Student: A phenylalanine sits on a strand in this site on a DnaD domain-containing protein from Bacteroidota, facing a 63-residue minibinder.

The target sequence is: MELFPPLSGFYQAIADDARIGSTHISIYMALLQQWNINGGKNPVEIERILIMKAAKINARHTYNKCINELHEFGYILYEPAPNGSINSRIFLNKCEM

The starting binder is: MSPAEEARLDRFRRRRALLTARLVKDAADEGDPEEAEAVLRIGRSYKDERAQRYLEEFLRELF

Backbone model:
């Protein structure tokens, strides 16, 4: 029985990906927490400042780089809000990839 | 760009396309056509032609 499929899927996928560091992992964990609070349902609306606080990230450029890399490398689907950091949406994979 | 770097970029394209296709399939299976449409719209907005081809291939494979 698998309790958190998005978590298992993420860790399996990054096992051989040297470009994924502790900052990416911290952001993914913060996103997973929001996904869990949202009842395990996609999409999850997020606020940049709240995610940065949960992930212990102080610099906006670091956050922007890493969350965009998670999207570019295929770990999340990320749709930034048209007006900036408010109400951006993310999708997590419910199943193993 | 080296062959190793090209392969790495292609791996990222495939992974993102597979994620997108799986999300569409999962939404459809759960009876949520609105979510399926939203994810598909995001996936089809990519400018990368290779990513588009992988997306359509994975959609065909999963459905």
């Amino acid at each position: 029985m698998e309790l958190f499929p998005p978590l298992s899927g993420f860790y399996q996928a990054i096992a051989d990906d040297a470009r994924i560091g502790s900052t990416h992992i911290s952001i993914y964990m913060a996103l997973l927490q929001q996904w869990n609070i949202n009842g395990g349902k996609n999409p999850v609306e997020i606020e940049r400042i709240l995610i940065m606080k949960a992930a212990k990230i102080n610099a906006r450029h670091t956050y922007n780089k890493c969350i965009n890399e998670l999207h570019e490398f295929g770990y999340i689907l990320y749709e930034p809000a048209p007006n900036g950091s408010i109400n951006s949406r993310i999708f997590l994979n419910k199943c193993e990839m | 760009m080296s062959p190793a770097e090209e392969a790495r970029l292609d791996r990222f394209r495939r992974r993102r396309a597979l994620l997108t296709a799986r999300l569409v399939k999962d939404a459809a299976d759960e009876g949520d056509p609105e979510e399926a449409e939203a994810v598909l719209r995001i996936g089809r907005s990519y400018k990368d032609e290779r990513a588009q081809r992988y997306l359509e291939e994975f959609l065909r494979e999963l459905f």

How do they meet?

Tutor: That residue is target F91, touched by binder L23 from helix 1 and E35 and V39 from helix 2. Binder F12, R15, R16 and L19 lie along the target stretch from H71 to I76. All structures and effects here are computed by prediction, not measured. Each variant edits the template, meaning the best binder so far.

Student: True or false: relative to the start, E35→T with Y46→F is predicted to favor binding.

Tutor: True. In helix 2, glutamate 35 rests only against target F91, while the shorter, branched threonine also meets N42 and P43. Loop residue 46 merely grazes target H71 and L77 with either ring. Target L77 gains binder R16 and T20 as partners but loses I42. The threonine may fit more snugly, but neither edit can be credited alone. Both enter the template.

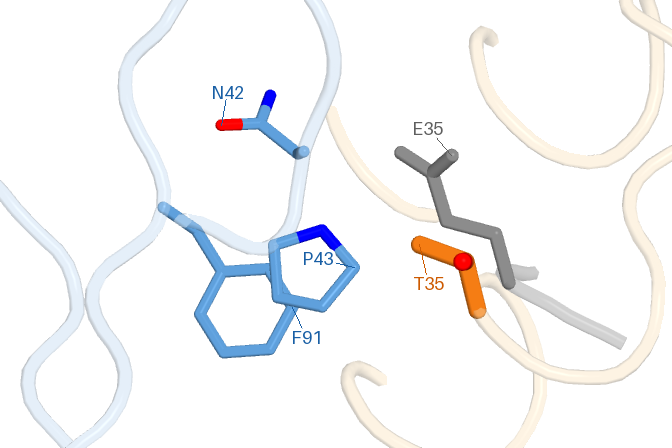
Binder E35→T is shown by target N42, P43 and F91, with the old side chain gray, the new one orange and target residues blue. In every panel, a dashed line is a polar contact in that particular model; the discussion ignores those that don't recur across predictions.

Student: With D26→S, is the binder expected to become less sticky?

Tutor: Yes, less sticky. The aspartate in helix 1 brushes target N93, K94 and C95, whereas serine makes no lasting contact, and binder R15 loses target M97. A negative charge near target K94 may be useful even without close packing. D26 stays.

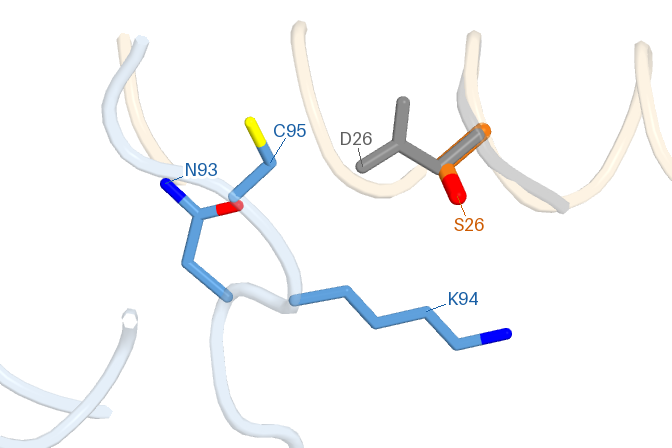
Binder D26→S is shown by target N93, K94 and C95.

Student: Does the L23→I variant bind less well in the predictions?

Tutor: No, it is predicted to bind better. Leucine in helix 1 lies against target L77 and F91; isoleucine keeps both and adds L92 and N93. Binder D26 gains a hydrogen bond to target N93, although binder E30 loses its salt bridge to target K94. Branching closer to the backbone seems to suit this patch, and I23 is carried forward.

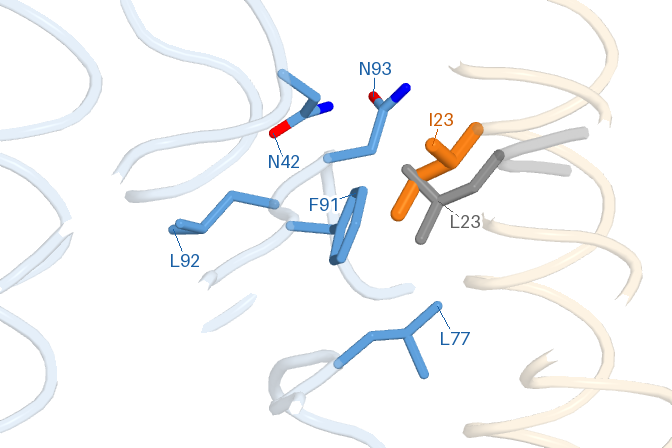
Binder L23→I is shown among target L77, F91, L92 and N93.

Student: Does F12→W with R15→L tend to improve or spoil predicted binding?

Tutor: It spoils it badly. In the template's helix 1, F12 touches target D17 and F73, while R15 hydrogen bonds to target Y75 and the F73 backbone. The variant cannot be placed reliably, so its contacts are unknown. Leucine's side chain cannot make those bonds and tryptophan needs more room, but either edit could be responsible. Neither is kept.

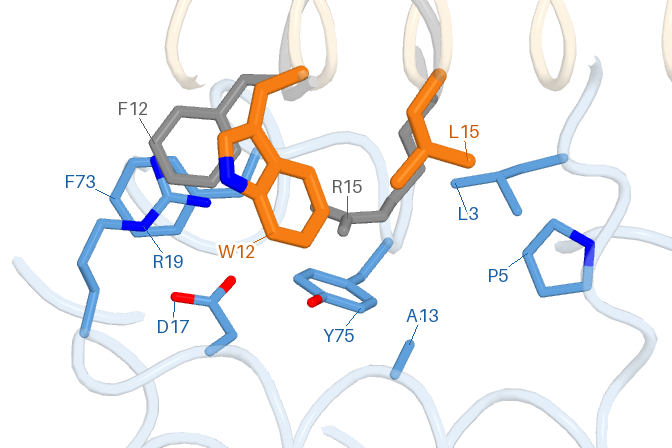
Binder F12→W and R15→L are shown near target D17, R19, F73 and Y75.

Student: Say F12→Y goes in. Gain, loss, or no real change in modelled binding?

Tutor: Gain. Tyrosine preserves the ring's contacts with target D17 and F73 and adds a hydrogen bond to D17. Its hydroxyl probably suits a spot where an aromatic residue borders an acidic one. Elsewhere, binder E30 regains its salt bridge, while I23 and D26 let go of target N93. Y12 joins the template.

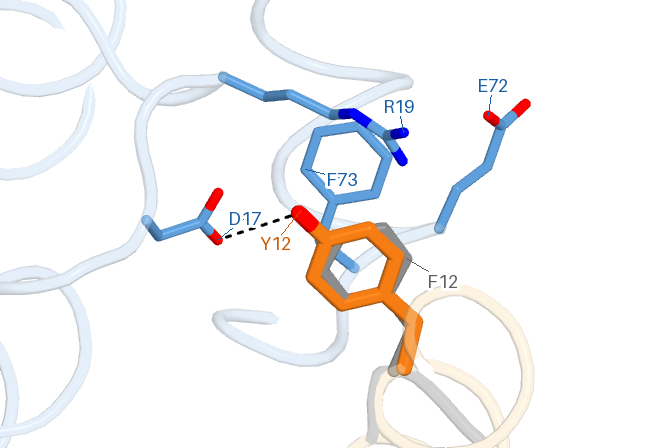
Binder F12→Y is shown beside target D17 and F73.

Student: Rate E30→S for predicted binding: helps, hurts, or neutral?

Tutor: Roughly neutral. The glutamate in helix 1 pairs with target K94, while serine finds no stable partner. Binder I23 recovers its contact with target N93. That may compensate, or the salt bridge may be worth little, as is common where water competes. The template keeps E30.

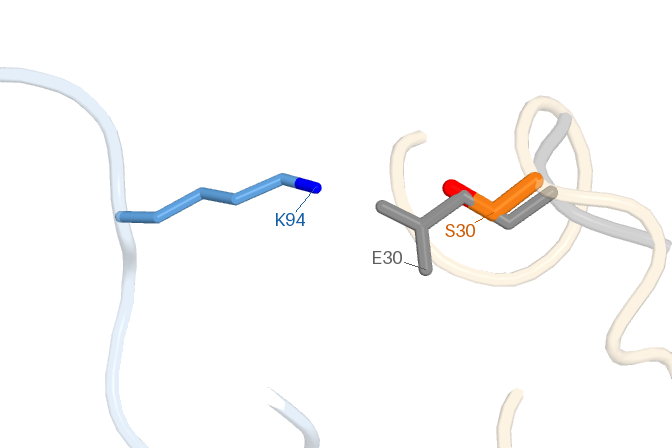
Binder E30→S is shown opposite target K94.

Student: True or false: R22→M is expected to favor binding.

Tutor: False; it is expected to disfavor it. The arginine in helix 1 only skims target N93, and methionine settles against it. However, binder R16 loses its hydrogen bond to target H71, which binder F46 now touches. The added packing may not repay the lost bond or charge. R22 stays.

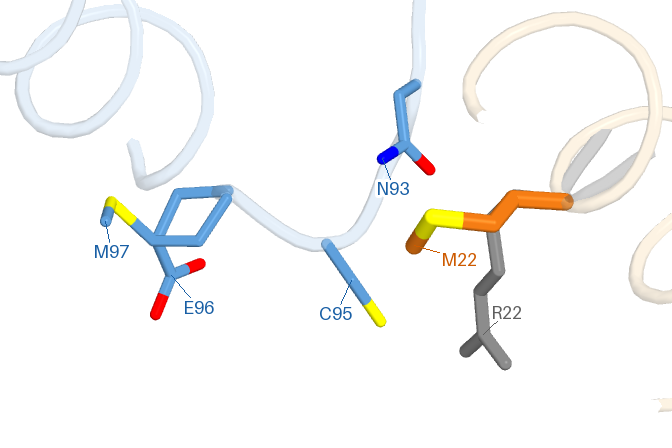
Binder R22→M is shown near target N93, C95, E96 and M97.

Student: Is the V39→A variant predicted to bind less well than the template?

Tutor: No, better. Both valine and alanine touch target F91 from helix 2, so that contact alone does not explain it. Farther away, binder R16 trades its hydrogen bond to target H71 for one to the E72 backbone, and binder L18 reaches target E96. Perhaps the smaller side chain lets the helices settle differently. A39 is adopted.

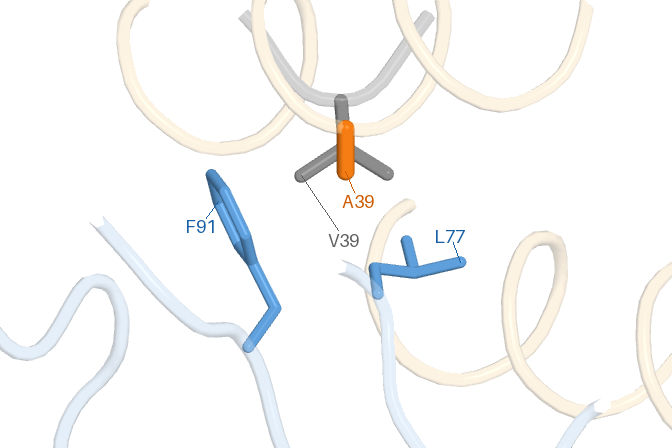
Binder V39→A is shown with target L77 and F91.

Student: Does I42→Y improve or spoil computed binding?

Tutor: It spoils it severely. Isoleucine in helix 2 spans target L77, E79 and F91, whereas tyrosine retains only E79. The long ring apparently cannot nestle against the two hydrophobic strand residues. I42 remains.

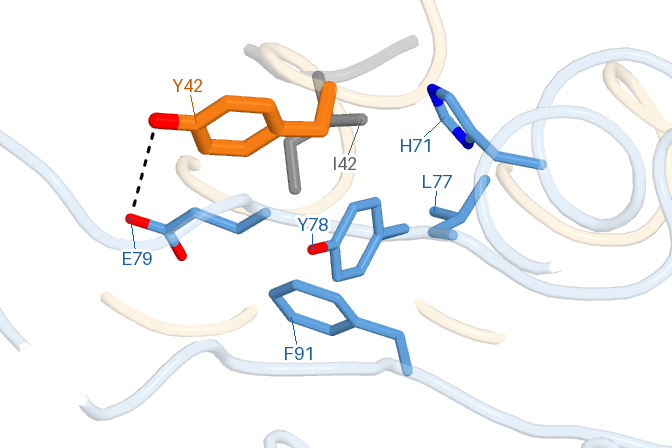
Binder I42→Y is shown by target L77, E79 and F91.

Student: Suppose the edit is Y12→R. Gain, loss, or no real change?

Tutor: A large predicted loss. Arginine touches target E72 and F73, but gives up tyrosine's packing and hydrogen bond with target D17. It also brings a positive charge close to target R19, so repulsion probably adds to the cost. Y12 stays.

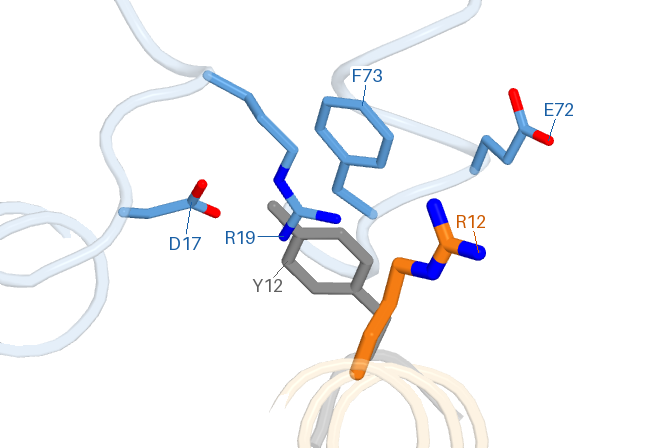
Binder Y12→R is shown among target D17, R19, E72 and F73.

Student: How does R15→H rate: helps, hurts, or neutral?

Tutor: It hurts predicted binding greatly. Like arginine, histidine lies against target G74 and Y75 and hydrogen bonds to the F73 backbone, and it even adds a bond to the G74 backbone. But binder Y12 loses its bond to target D17 and its contact with F73. The shorter side chain may make its own bonds at its neighbor's expense. R15 is retained.

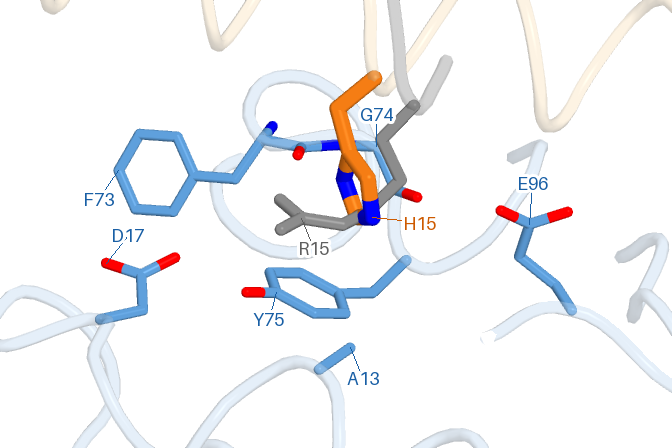
Binder R15→H is shown near target D17, F73, G74 and Y75.

Student: True or false: L19→N with T20→W would favor modelled binding.

Tutor: False; the pair strongly disfavors it. In helix 1, L19 covers target Y75, I76, L77 and N93, while polar asparagine keeps only N93. Binder T20 touches just target L77, but tryptophan spreads over Y75 to L77 and F91 to N93 and bonds to the G74 backbone. The binder shifts, and its Y12 loses target D17. The bulky ring may displace a better arrangement, though its effect cannot be separated from losing leucine. Both edits are dropped.

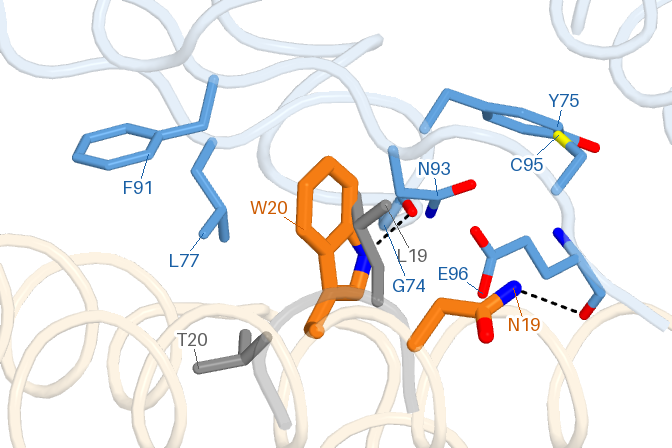
Binder L19→N and T20→W are shown by target G74, Y75, L77, F91 and N93.

Student: Is the R16→F variant expected to bind less well?

Tutor: Yes, far less well. Arginine in helix 1 touches target G74 and hydrogen bonds to the E72 backbone. Phenylalanine instead leans on target H71 and L77, and binder L18 and R22 lose target E96. The backbone carbonyl near this target helix's end seems to call for a donor, which the ring lacks. R16 stays.

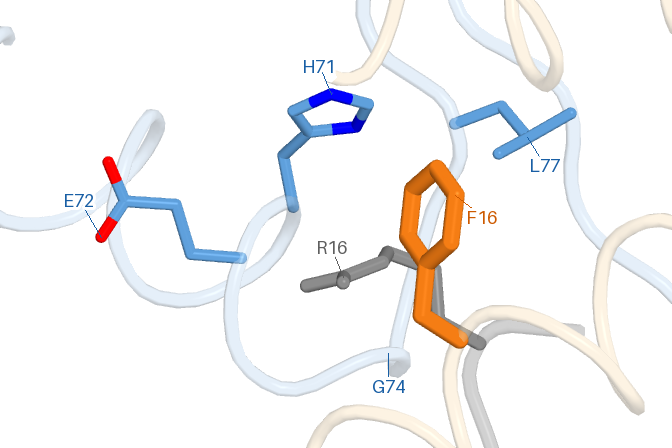
Binder R16→F is shown with target H71, E72, G74 and L77.

Student: Would I42→F tend to improve or spoil binding?

Tutor: It is predicted to spoil it greatly. Phenylalanine keeps isoleucine's contacts with target L77 and E79 and adds H71 and Y78, but loses F91, just as tyrosine does. Binder R16 also loses its backbone bond. Since both rings fare poorly, shape is a likelier problem than tyrosine's hydroxyl. The template is unchanged.

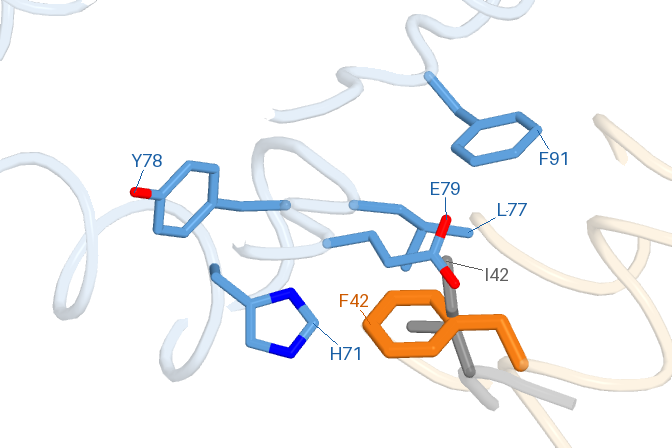
Binder I42→F is shown among target H71, L77, Y78, E79 and F91.

Student: Say the binder carries I23→H. Gain, loss, or no real change?

Tutor: A large loss in computed binding. Histidine still meets target L77, F91 and N93, and hydrogen bonds to N93, but misses L92. Binder Y12 also loses its bond to target D17. A flat, polar ring probably fits this largely hydrophobic patch poorly, so I23 remains.

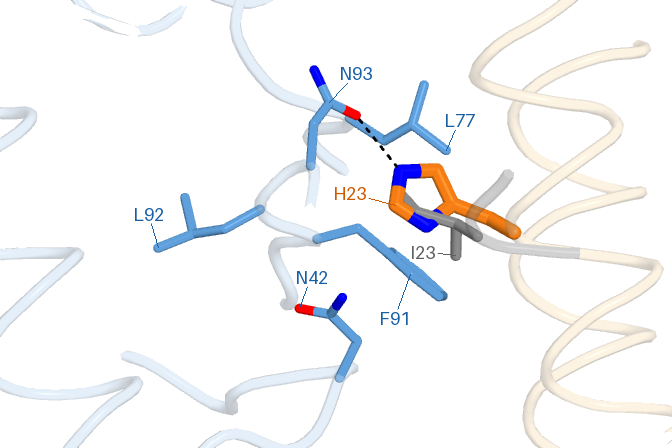
Binder I23→H is shown by target L77, F91, L92 and N93.

Student: Rate I23→Y together with I42→F: helps, hurts, or neutral?

Tutor: It hurts heavily in the predictions. Both isoleucines contact target L77 and F91 in the template, but no trustworthy arrangement emerges with the two rings. Crowding is plausible, although I42→F is already very damaging alone, leaving tyrosine's share unknown. Neither is adopted.

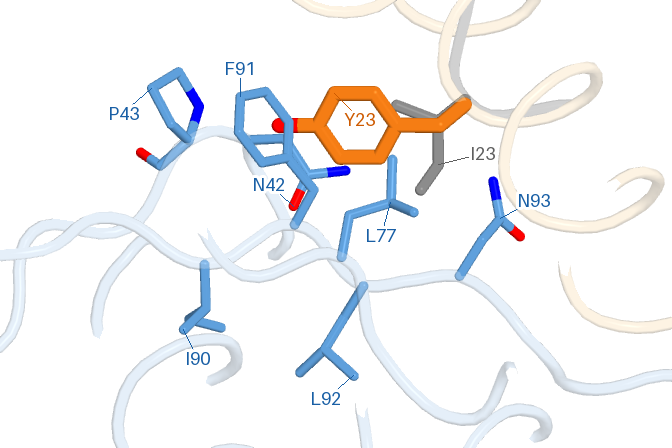
Binder I23→Y is shown near target L77, F91, L92 and N93, with the variant laid onto the template's pose.

Student: True or false: R16→M is predicted to favor binding.

Tutor: False; it is predicted to disfavor it sharply. The variant's position on the target is too uncertain to read contacts from. Methionine is flexible like arginine, but lacks its charge and cannot donate the hydrogen bond to target E72, which may explain the loss. R16 is kept.

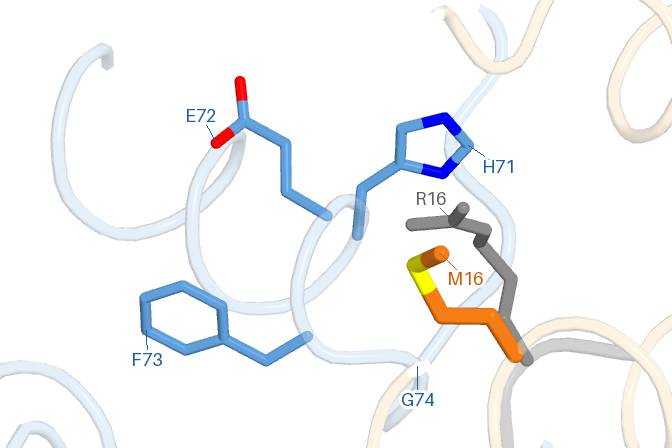
Binder R16→M is shown beside target H71, E72, F73 and G74.

Student: With R16→Y and A38→S, does the modelled binder become less sticky?

Tutor: Yes, much less. Tyrosine touches target H71, G74 and L77 without making arginine's bond to E72. In helix 2, serine keeps alanine's contact with target F91 and adds a hydrogen bond to R89. Meanwhile, target F73 loses its packing with binder Y12 and its bond from binder R15. The other edits at position 16 point toward losing arginine as the cause, but serine's effect is not isolated. Both are left out.

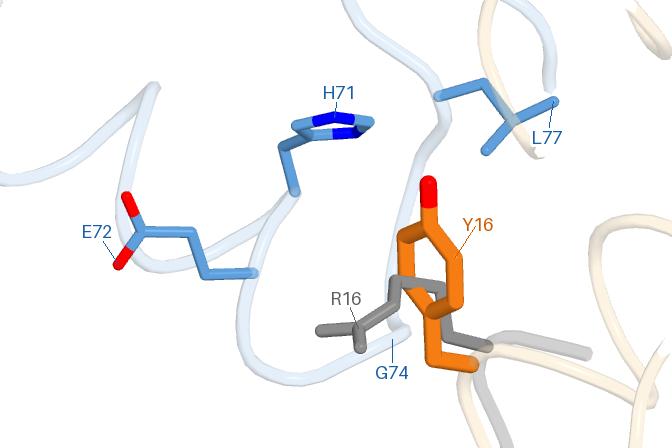
Binder R16→Y is shown near target H71, E72, G74 and L77.

Student: Which design is best overall?

Tutor: The template carrying F12→Y, L23→I, E35→T, V39→A and Y46→F. It is predicted to bind far better than the start, with a confidently modelled interface.

Its sequence is: MSPAEEARLDRYRRRRALLTARIVKDAADEGDPETAEAALRIGRSFKDERAQRYLEEFLRELF

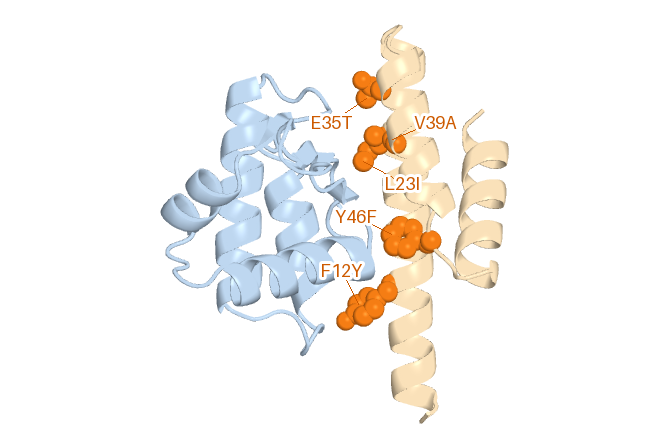
The final complex shows the target in pale blue and the binder in pale orange, with side chains that differ from the start as orange spheres.

Student: What does this target want from a binder?

Tutor: Around target D17 and E72 to Y75, the predictions favor tyrosine at binder position 12, offering a ring and a hydroxyl, and arginines at 15 and 16 that bond to the target backbone. Across the patch around target L77 and F91, they favor aliphatic binder residues: leucine at 19, isoleucines at 23 and 42, and a small alanine at 39. Evidence for binder L19, T35 and F46 comes only from paired edits. At the binder's edge, R22 and D26 are worth keeping, while E30 seems dispensable.

They disfavor rings at binder positions 23 and 42, a positive charge at 12 beside target R19, and the tested replacements at 15 and 16. Extra contacts at one residue tend not to pay when they disturb the hydrogen bonds of binder Y12, R15 or R16 without replacing them.